# Tuning a minibinder for methylenetetrahydrofolate reductase

The target is a bacterial methylenetetrahydrofolate reductase.

Target sequence: MGIKELFKERKRGVAFEFFPPKSPKGKESFMQVVNDLKQYDPLYVSVTYGAGGSTREGTVNTLKWIKQDTNLTVMSHLTGIGATPTSMDMLLRDYMAHGIDNILALRGDPPRNMPGFDLTRGDFKYAKDLVKFVKKFAYFTIAVAVYPEGHQESPSIEKDMEYTKQKIDEGADFAITQMFFDNRYYYDFMERAGKIGISIPIFPGIMPITDCRKIEDFADFCSATIPKEIREKMAPLLDKPGEMAKLGIEYALKQCEDLVRNGVRYFHFYTMNKAAAAREILHGLAGLQ

Starting minibinder: GMTKEELIAAIRKLFEENLGDNEDAGKYMEELVEALENGDESFFGASKDFAEMLKGQPDLSADAFREILDLLKQSMDVIRQ

Predicted complex (target, then binder):
Amino acid sequence: MGIKELFKERKRGVAFEFFPPKSPKGKESFMQVVNDLKQYDPLYVSVTYGAGGSTREGTVNTLKWIKQDTNLTVMSHLTGIGATPTSMDMLLRDYMAHGIDNILALRGDPPRNMPGFDLTRGDFKYAKDLVKFVKKFAYFTIAVAVYPEGHQESPSIEKDMEYTKQKIDEGADFAITQMFFDNRYYYDFMERAGKIGISIPIFPGIMPITDCRKIEDFADFCSATIPKEIREKMAPLLDKPGEMAKLGIEYALKQCEDLVRNGVRYFHFYTMNKAAAAREILHGLAGLQ
Amino acid sequence: GMTKEELIAAIRKLFEENLGDNEDAGKYMEELVEALENGDESFFGASKDFAEMLKGQPDLSADAFREILDLLKQSMDVIRQ
Repeated sequence: MGIKELFKERKRGVAFEFFPPKSPKGKESFMQVVNDLKQYDPLYVSVTYGAGGSTREGTVNTLKWIKQDTNLTVMSHLTGIGATPTSMDMLLRDYMAHGIDNILALRGDPPRNMPGFDLTRGDFKYAKDLVKFVKKFAYFTIAVAVYPEGHQESPSIEKDMEYTKQKIDEGADFAITQMFFDNRYYYDFMERAGKIGISIPIFPGIMPITDCRKIEDFADFCSATIPKEIREKMAPLLDKPGEMAKLGIEYALKQCEDLVRNGVRYFHFYTMNKAAAAREILHGLAGLQ
Repeated sequence: GMTKEELIAAIRKLFEENLGDNEDAGKYMEELVEALENGDESFFGASKDFAEMLKGQPDLSADAFREILDLLKQSMDVIRQ
């Protein structure tokens, strides 16, 4: 059943994102995490998808494992880079044969300020091209990524909103935000989206800060802002990983509680292939039913 | 700056010193290096996948993680030329 059909039946829900394991040892541990989180009846689980060929194969196999072993609704992340129409058609037909009917179409529009680099050589220059291609199959639910703080490669947040509107108009059924650590970016994004006529569901993407040193560097790498006040609270905990993880979970729970108070009923969790943080947040949100 | 070959060598060295026994992480690293060797746009997606995988590795120190991210940023600059 496609994710868009679940919106008709479920007025709220959660989803979990994973990256694929690539070894037999990793598979066992991965499936234990998936089965642990299955108990929360997620709307879907998704598996990340890199541009490399073996990364795509790992994603496909992981989606098949989850679908076969758990009957969970699955979504594949897809990028257009490195793909041809023939290779993408073959992949999408294999998805159809295995009942994988949900796609997250990835690739932000290239910013004009990167002359000499051409991410767009080939048939899938932009995420909107991939949305358009997948839409032709009349089978898939199509999600796109959106960026509450604006995509780093876009020349401005206003231009990023234009690109976002363009890819949604090609046939996106819902969107998932990149991680954000200040809900005000999400509320500002939703206001801007409404003003330009975006009406599809937009799932806030939540990443708990369980290791400040790594998540801060990763957030900077992804151009996501971590508020000063949470950084200052975590600074004295750098050698106390259990206390840091607890604080990060509490912060993410407060983010989710605030979002719920502001009408948000659907959440996408970046799990990093670990169950503990998502489990604790969901236990803290008990009663949102 | 560093040449492509110097960047590949630095990435492999930091990986072996910090995650050399991790077979699953090693497969991510080899895909990243292959993308860098080819010098094409697949490197940007491979870099994000690699960084996300590394974020979840408890055996990787924050200092090593930062050093690897700095190398990924430098590698993207080399490919952009």

Every structure and binding effect described here is predicted by computer rather than measured.

## Round 1: K27F

How would you summarise the predicted effect on binding of K27F, in the binder's second helix?

Result: Predicted binding is greatly enhanced, and this variant becomes the current lead.

In the starting design, binder Lys27 lies against target Lys22 and forms a hydrogen bond to its backbone. Phe27 gives up that bond but still rests on the same residue. The mutation both removes a positive charge from beside a target lysine and supplies a broad nonpolar ring. Either could account for the gain, and this comparison alone cannot separate them.

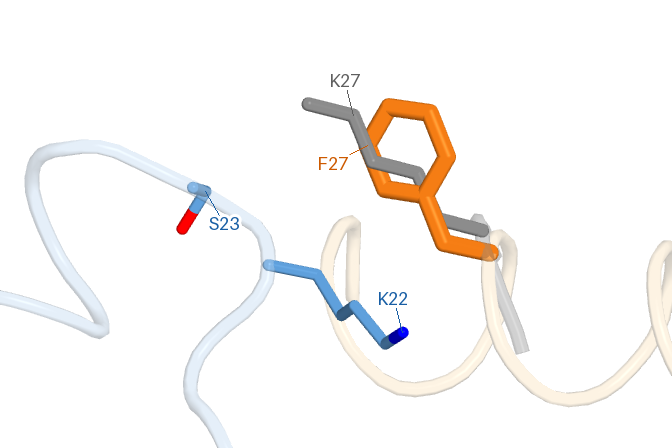
K27F beside target Lys22 and Ser23, with the old side chain in gray, the new one in orange and the target's residues in blue. Each close-up shows one of several predicted models, with close polar atoms joined by dashes; only those that persist from model to model count as bonds in the text.

## Round 2: D63N

Is predicted binding weaker or stronger with D63N, in the binder's fourth helix?

Result: It is predicted to be weaker, so the current lead keeps Asp63.

Binder Asp63 forms a salt bridge with target Arg213. Asparagine is nearly the same size but neutral, and it offers that arginine only a hydrogen bond. New contacts appear elsewhere, from binder Phe44 to target Pro110 and Met114 and from binder Lys73 to target Arg112, but they apparently do not make up for the lost charge pairing.

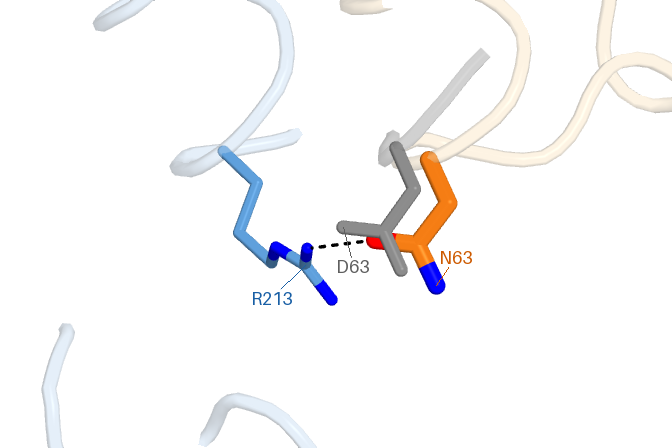
D63N next to target Arg213.

## Round 3: D24W

Does D24W, in the binder's second helix, strengthen or weaken the modelled complex?

Result: It weakens the modelled complex severely, and Asp24 stays.

Binder Asp24 nestles against target Pro21 and Lys22, with hydrogen bonds to the backbone of Lys22 and Ser23 and to the Ser23 side chain. With tryptophan here, the binder can no longer be placed reliably, so its new contacts are unknown. A small carboxylate is well suited to accepting hydrogen bonds from a loop, and a bulky indole probably can neither fit the space nor replace those bonds.

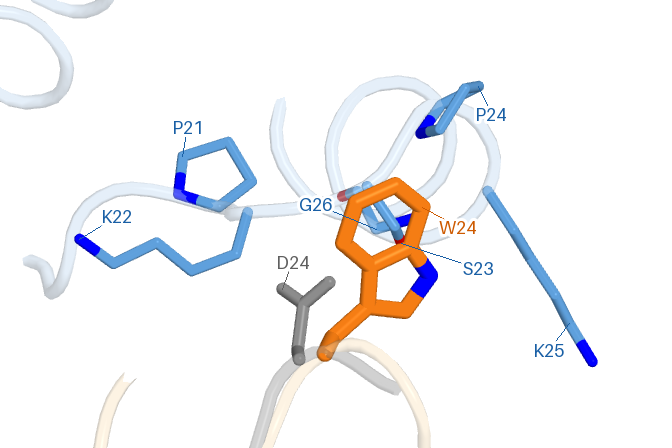
D24W laid onto the earlier design's pose, beside target Pro21 through Gly26.

## Round 4: A35L

What is the expected binding consequence of A35L, also in the second helix?

Result: Enhanced binding is predicted, and A35L joins K27F in the current lead.

Binder Ala35 makes no consistent contact with the target, whereas Leu35 reaches Ala51 in a target loop. The longer nonpolar side chain seems to bridge a gap that a methyl group cannot, adding hydrophobic contact at a position with little to lose.

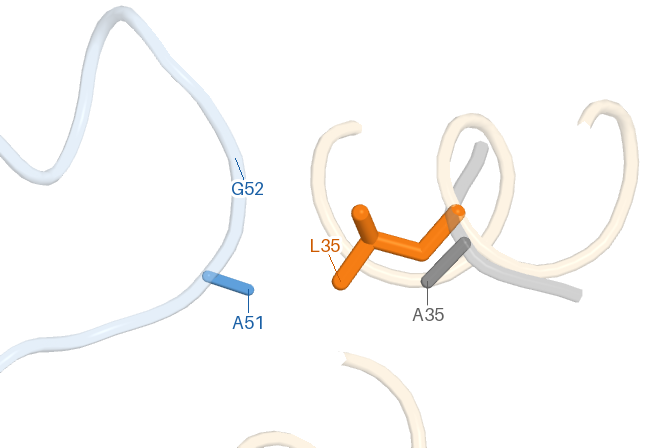
A35L near target Ala51 and Gly52.

## Round 5: F65Y

Weaker or stronger: what is predicted for the binder with F65Y in its fourth helix?

Result: Much weaker binding is predicted, so Phe65 is retained.

Both rings lie against target Lys214, Asp217 and Phe218, but with tyrosine the binder shifts its position. Binder Tyr28 loses its hydrogen bond to the backbone of target Pro20, while binder Leu35 and Glu52 part from target Ala51 and Met207, respectively. Binder Glu23 gains contacts with target Ser23 and Lys25. A plausible reading is that the added hydroxyl cannot be accommodated without moving the binder, which disturbs distant parts of the interface.

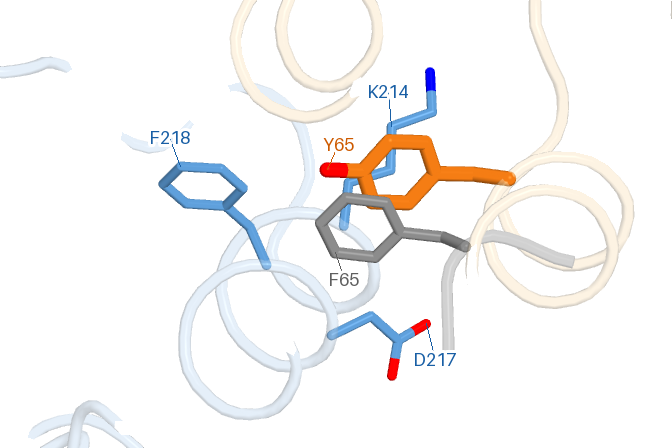
F65Y against target Lys214, Asp217 and Phe218.

## Round 6: E52M

Is E52M, in the binder's third helix, expected to strengthen or weaken the complex?

Result: It does neither in the prediction, and the current lead keeps Glu52.

Binder Glu52 touches target Phe19, Met207 and Phe218, and sits near the like charge of target Glu17. Methionine removes that pairing of negative charges, keeps the Phe218 contact and trades Phe19 and Met207 for target Met272. Any relief from repulsion may be offset by the altered packing, or the repulsion may cost little in the first place.

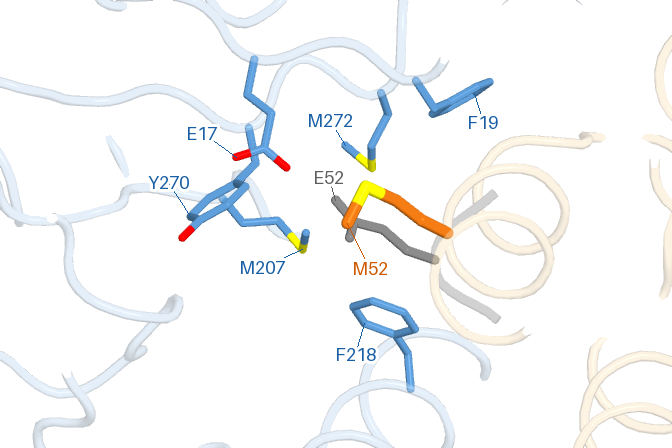
E52M among target Glu17, Phe19, Met207, Phe218, Tyr270 and Met272.

## Round 7: A51G

How would you sum up the predicted effect of A51G, in the binder's third helix?

Result: Predicted binding is sharply reduced, and the alanine stays.

The methyl group of binder Ala51 fits against target Phe218 and Phe221. Glycine only grazes Phe218 and loses Phe221. It probably leaves a hollow beside these rings, and its flexibility may also destabilise the helix. Even a very small side chain can matter a great deal.

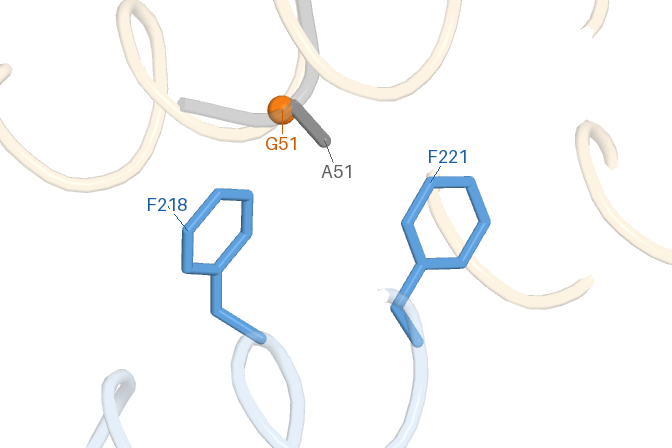
Binder mutation A51G beside target Phe218 and Phe221.

## Round 8: K55A

Would you expect weaker or stronger binding with K55A, further along the third helix?

Result: Stronger binding is predicted, and the current lead now carries K27F, A35L and K55A.

Binder Lys55 presses against target Lys214, Ile215 and Phe218, while Ala55 only brushes these residues and target Met272. Elsewhere, the salt bridge from binder Asp63 to target Arg213 is gained in this comparison, and binder Arg66 loses its packing against target Asp217. The improvement despite less local contact suggests that the lysine is a burden, perhaps through its bulk or its positive charge near target Lys214.

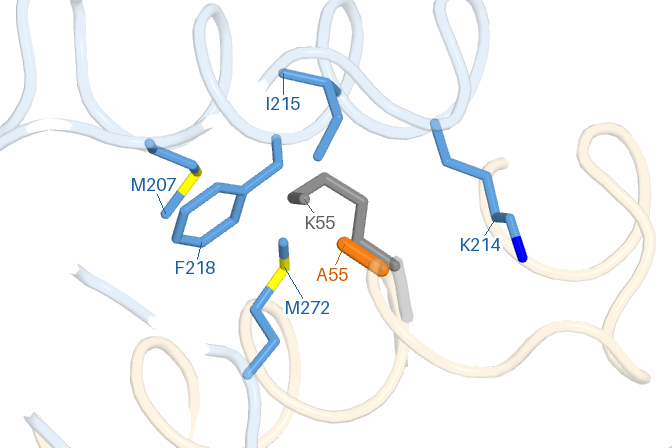
K55A with target Met207, Lys214, Ile215, Phe218 and Met272.

## Round 9: E52F

Does E52F, in the third helix, strengthen or weaken the predicted complex?

Result: It weakens the predicted complex, so Glu52 remains.

Phe52 keeps the glutamate's contacts with target Phe19, Met207 and Phe218, adds Tyr270 and Met272, and removes the charge near Glu17. Binder Ala55 and Arg66 also settle against target Phe218 and Asp217, respectively. These contacts look favourable and do not explain the loss. Together with E52M, the result shows no predicted benefit from either hydrophobic replacement.

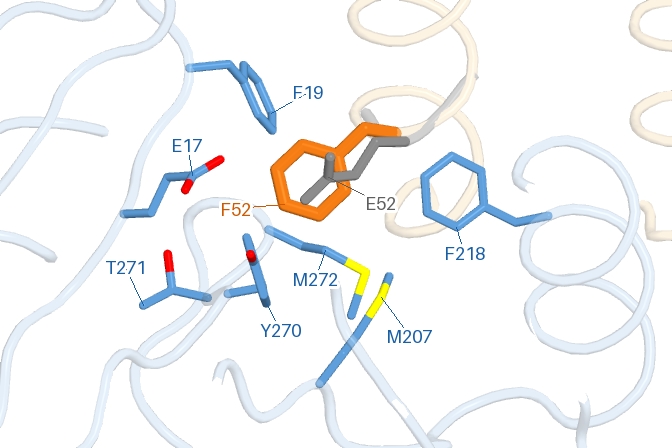
E52F among target Glu17, Phe19, Met207, Phe218, Tyr270 and Met272.

## Round 10: R66H

What does R66H, in the binder's fourth helix, mean for predicted binding?

Result: Predicted binding is essentially unaltered, and the mutation is not carried forward.

Binder Arg66 forms a salt bridge with target Asp217. Histidine instead lies against that aspartate and hydrogen-bonds to it, while binder Phe27 loses contact with target Ser23. The new polar contact appears to be an adequate substitute for the charge pair.

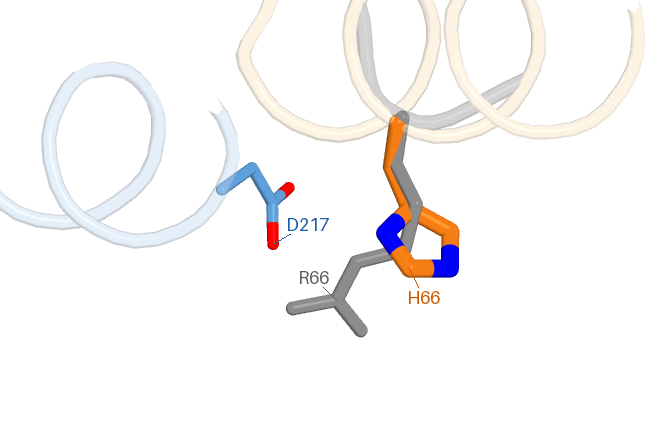
R66H next to target Asp217.

## Round 11: Y28I

Weaker or stronger: how is the binder expected to bind with Y28I in its second helix?

Result: Neither, as predicted binding is about the same. The current lead keeps Tyr28.

Binder Tyr28 rests on target Pro20 and Lys22 and donates a hydrogen bond to the Pro20 backbone. Isoleucine retains only the Lys22 contact. This suggests that nonpolar contact with the lysine is sufficient here, without an aromatic ring.

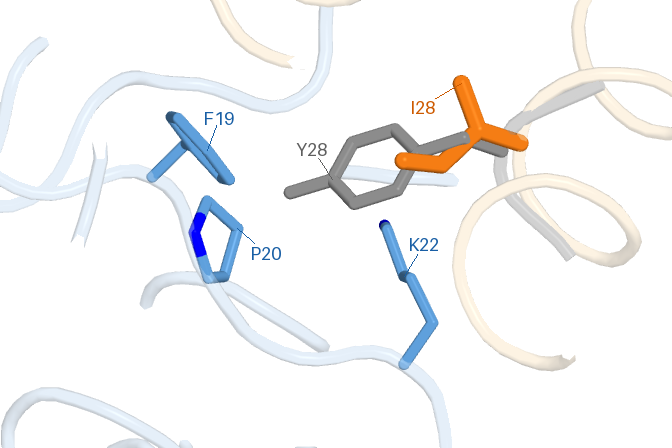
Y28I near target Phe19, Pro20 and Lys22.

## Round 12: Y28F

Does Y28F, at the same position, strengthen or weaken the modelled complex?

Result: It does neither to any clear degree in the model, and Tyr28 again stays.

Phenylalanine preserves the ring but lacks the hydroxyl. Like isoleucine, it touches target Lys22 and loses both the packing and the hydrogen bond with target Pro20. That bond seems to add little, possibly because its partners can bond to water just as well.

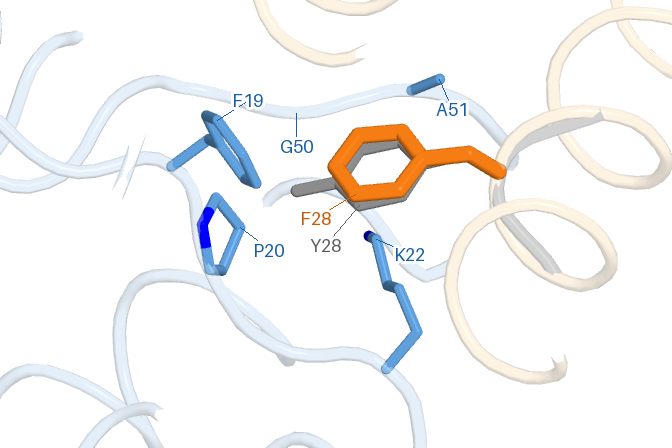
Y28F with target Phe19, Pro20, Lys22, Gly50 and Ala51.

## Round 13: E41S

How would you describe the computed binding effect of E41S, in the binder's third helix?

Result: Computed binding hardly changes, and Glu41 is kept.

Binder Glu41 makes only glancing contact with target Ile81, Asp109 and Asp118. Serine is similarly peripheral, skimming target Ile81, Asp109, Pro110 and Pro111. Neither side chain engages firmly, which probably explains why the change in length and charge matters so little.

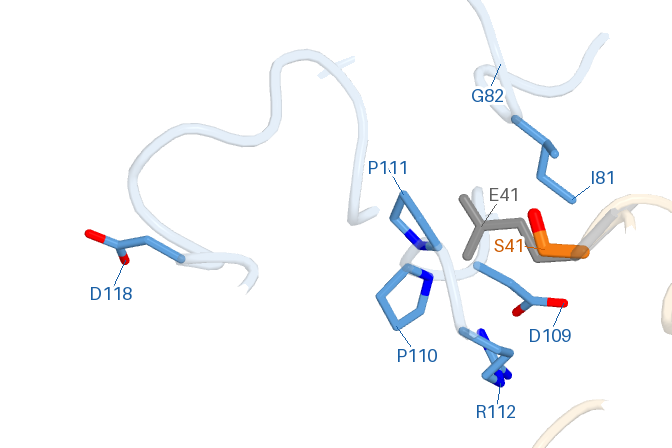
E41S near target Ile81, Asp109, Pro110, Pro111 and Asp118.

## Round 14: K73N

Is modelled binding weaker or stronger with K73N, in the binder's fourth helix?

Result: Neither. The prediction is about level with the current lead, which retains Lys73.

Binder Lys73 forms a salt bridge with target Asp220 and lies against target Phe221. Asparagine loses the bridge but still meets the ring. This charge pair appears dispensable, unlike the one made by binder Asp63, so each salt bridge needs judging in its own setting.

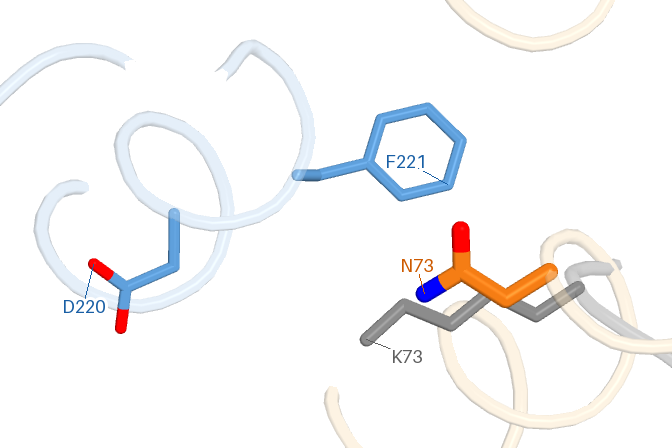
K73N beside target Asp220 and Phe221.

## Round 15: F27A

Is F27A, in the binder's second helix, predicted to strengthen or weaken the complex?

Result: It is predicted to do neither, and Phe27 stays in the current lead.

Binder Phe27 touches target Lys22 and Ser23, whereas alanine reaches only Lys22. Elsewhere, binder Met76 gains contact with target Met114, and binder Arg80 with target Phe117. These additions may compensate somewhat, but alanine's ability to stand in suggests that the large gain in round 1 comes mainly from removing the lysine.

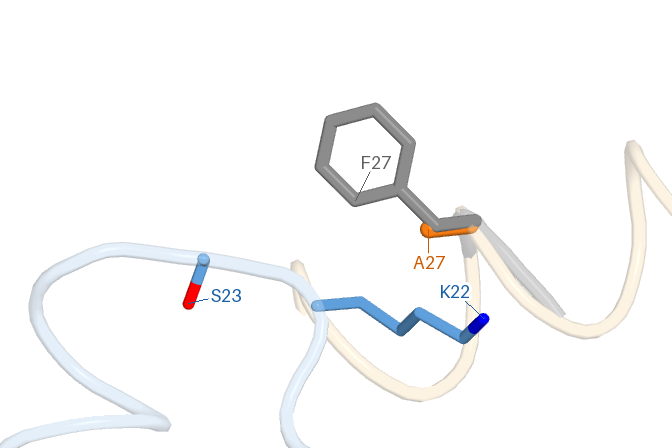
F27A beside target Lys22 and Ser23.

## The resulting design

The best design carries K27F, A35L and K55A. Its predicted binding is far better than that of the starting minibinder, and its interface is modelled with confidence.

Final sequence: GMTKEELIAAIRKLFEENLGDNEDAGFYMEELVELLENGDESFFGASKDFAEMLAGQPDLSADAFREILDLLKQSMDVIRQ

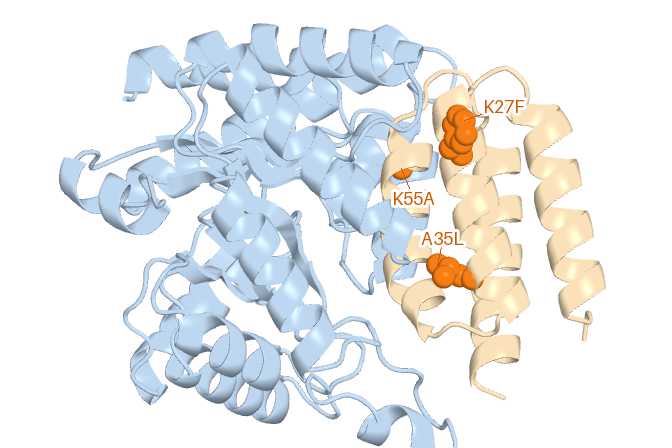
The whole final complex, with the target in pale blue, the binder in pale orange and the side chains changed by K27F, A35L and K55A as orange spheres.

## What this target wants from a binder

Along the target loop from Pro21 to Ser23, the predictions favour a small hydrogen-bond acceptor, aspartate, at binder position 24. Position 27 does better uncharged, with phenylalanine and alanine serving about equally. Leucine at binder position 35 provides the reach to meet target Ala51.

Along the target helix from Arg213 to Phe221, the predictions favour closely fitted nonpolar groups, namely the methyl of binder Ala51 and the plain ring of binder Phe65. They also favour a negative charge at position 63, facing target Arg213, and alanine over lysine at position 55. Binder positions 28, 41, 66 and 73 tolerate the substitutions tried, with no clear gain.

The predicted liabilities in the binder are lysine at 27 or 55, where it neighbours a target lysine, along with tryptophan at 24, glycine at 51, asparagine at 63 and tyrosine at 65. At position 52, glutamate and methionine fare alike, while phenylalanine is best avoided even though it touches more of the target.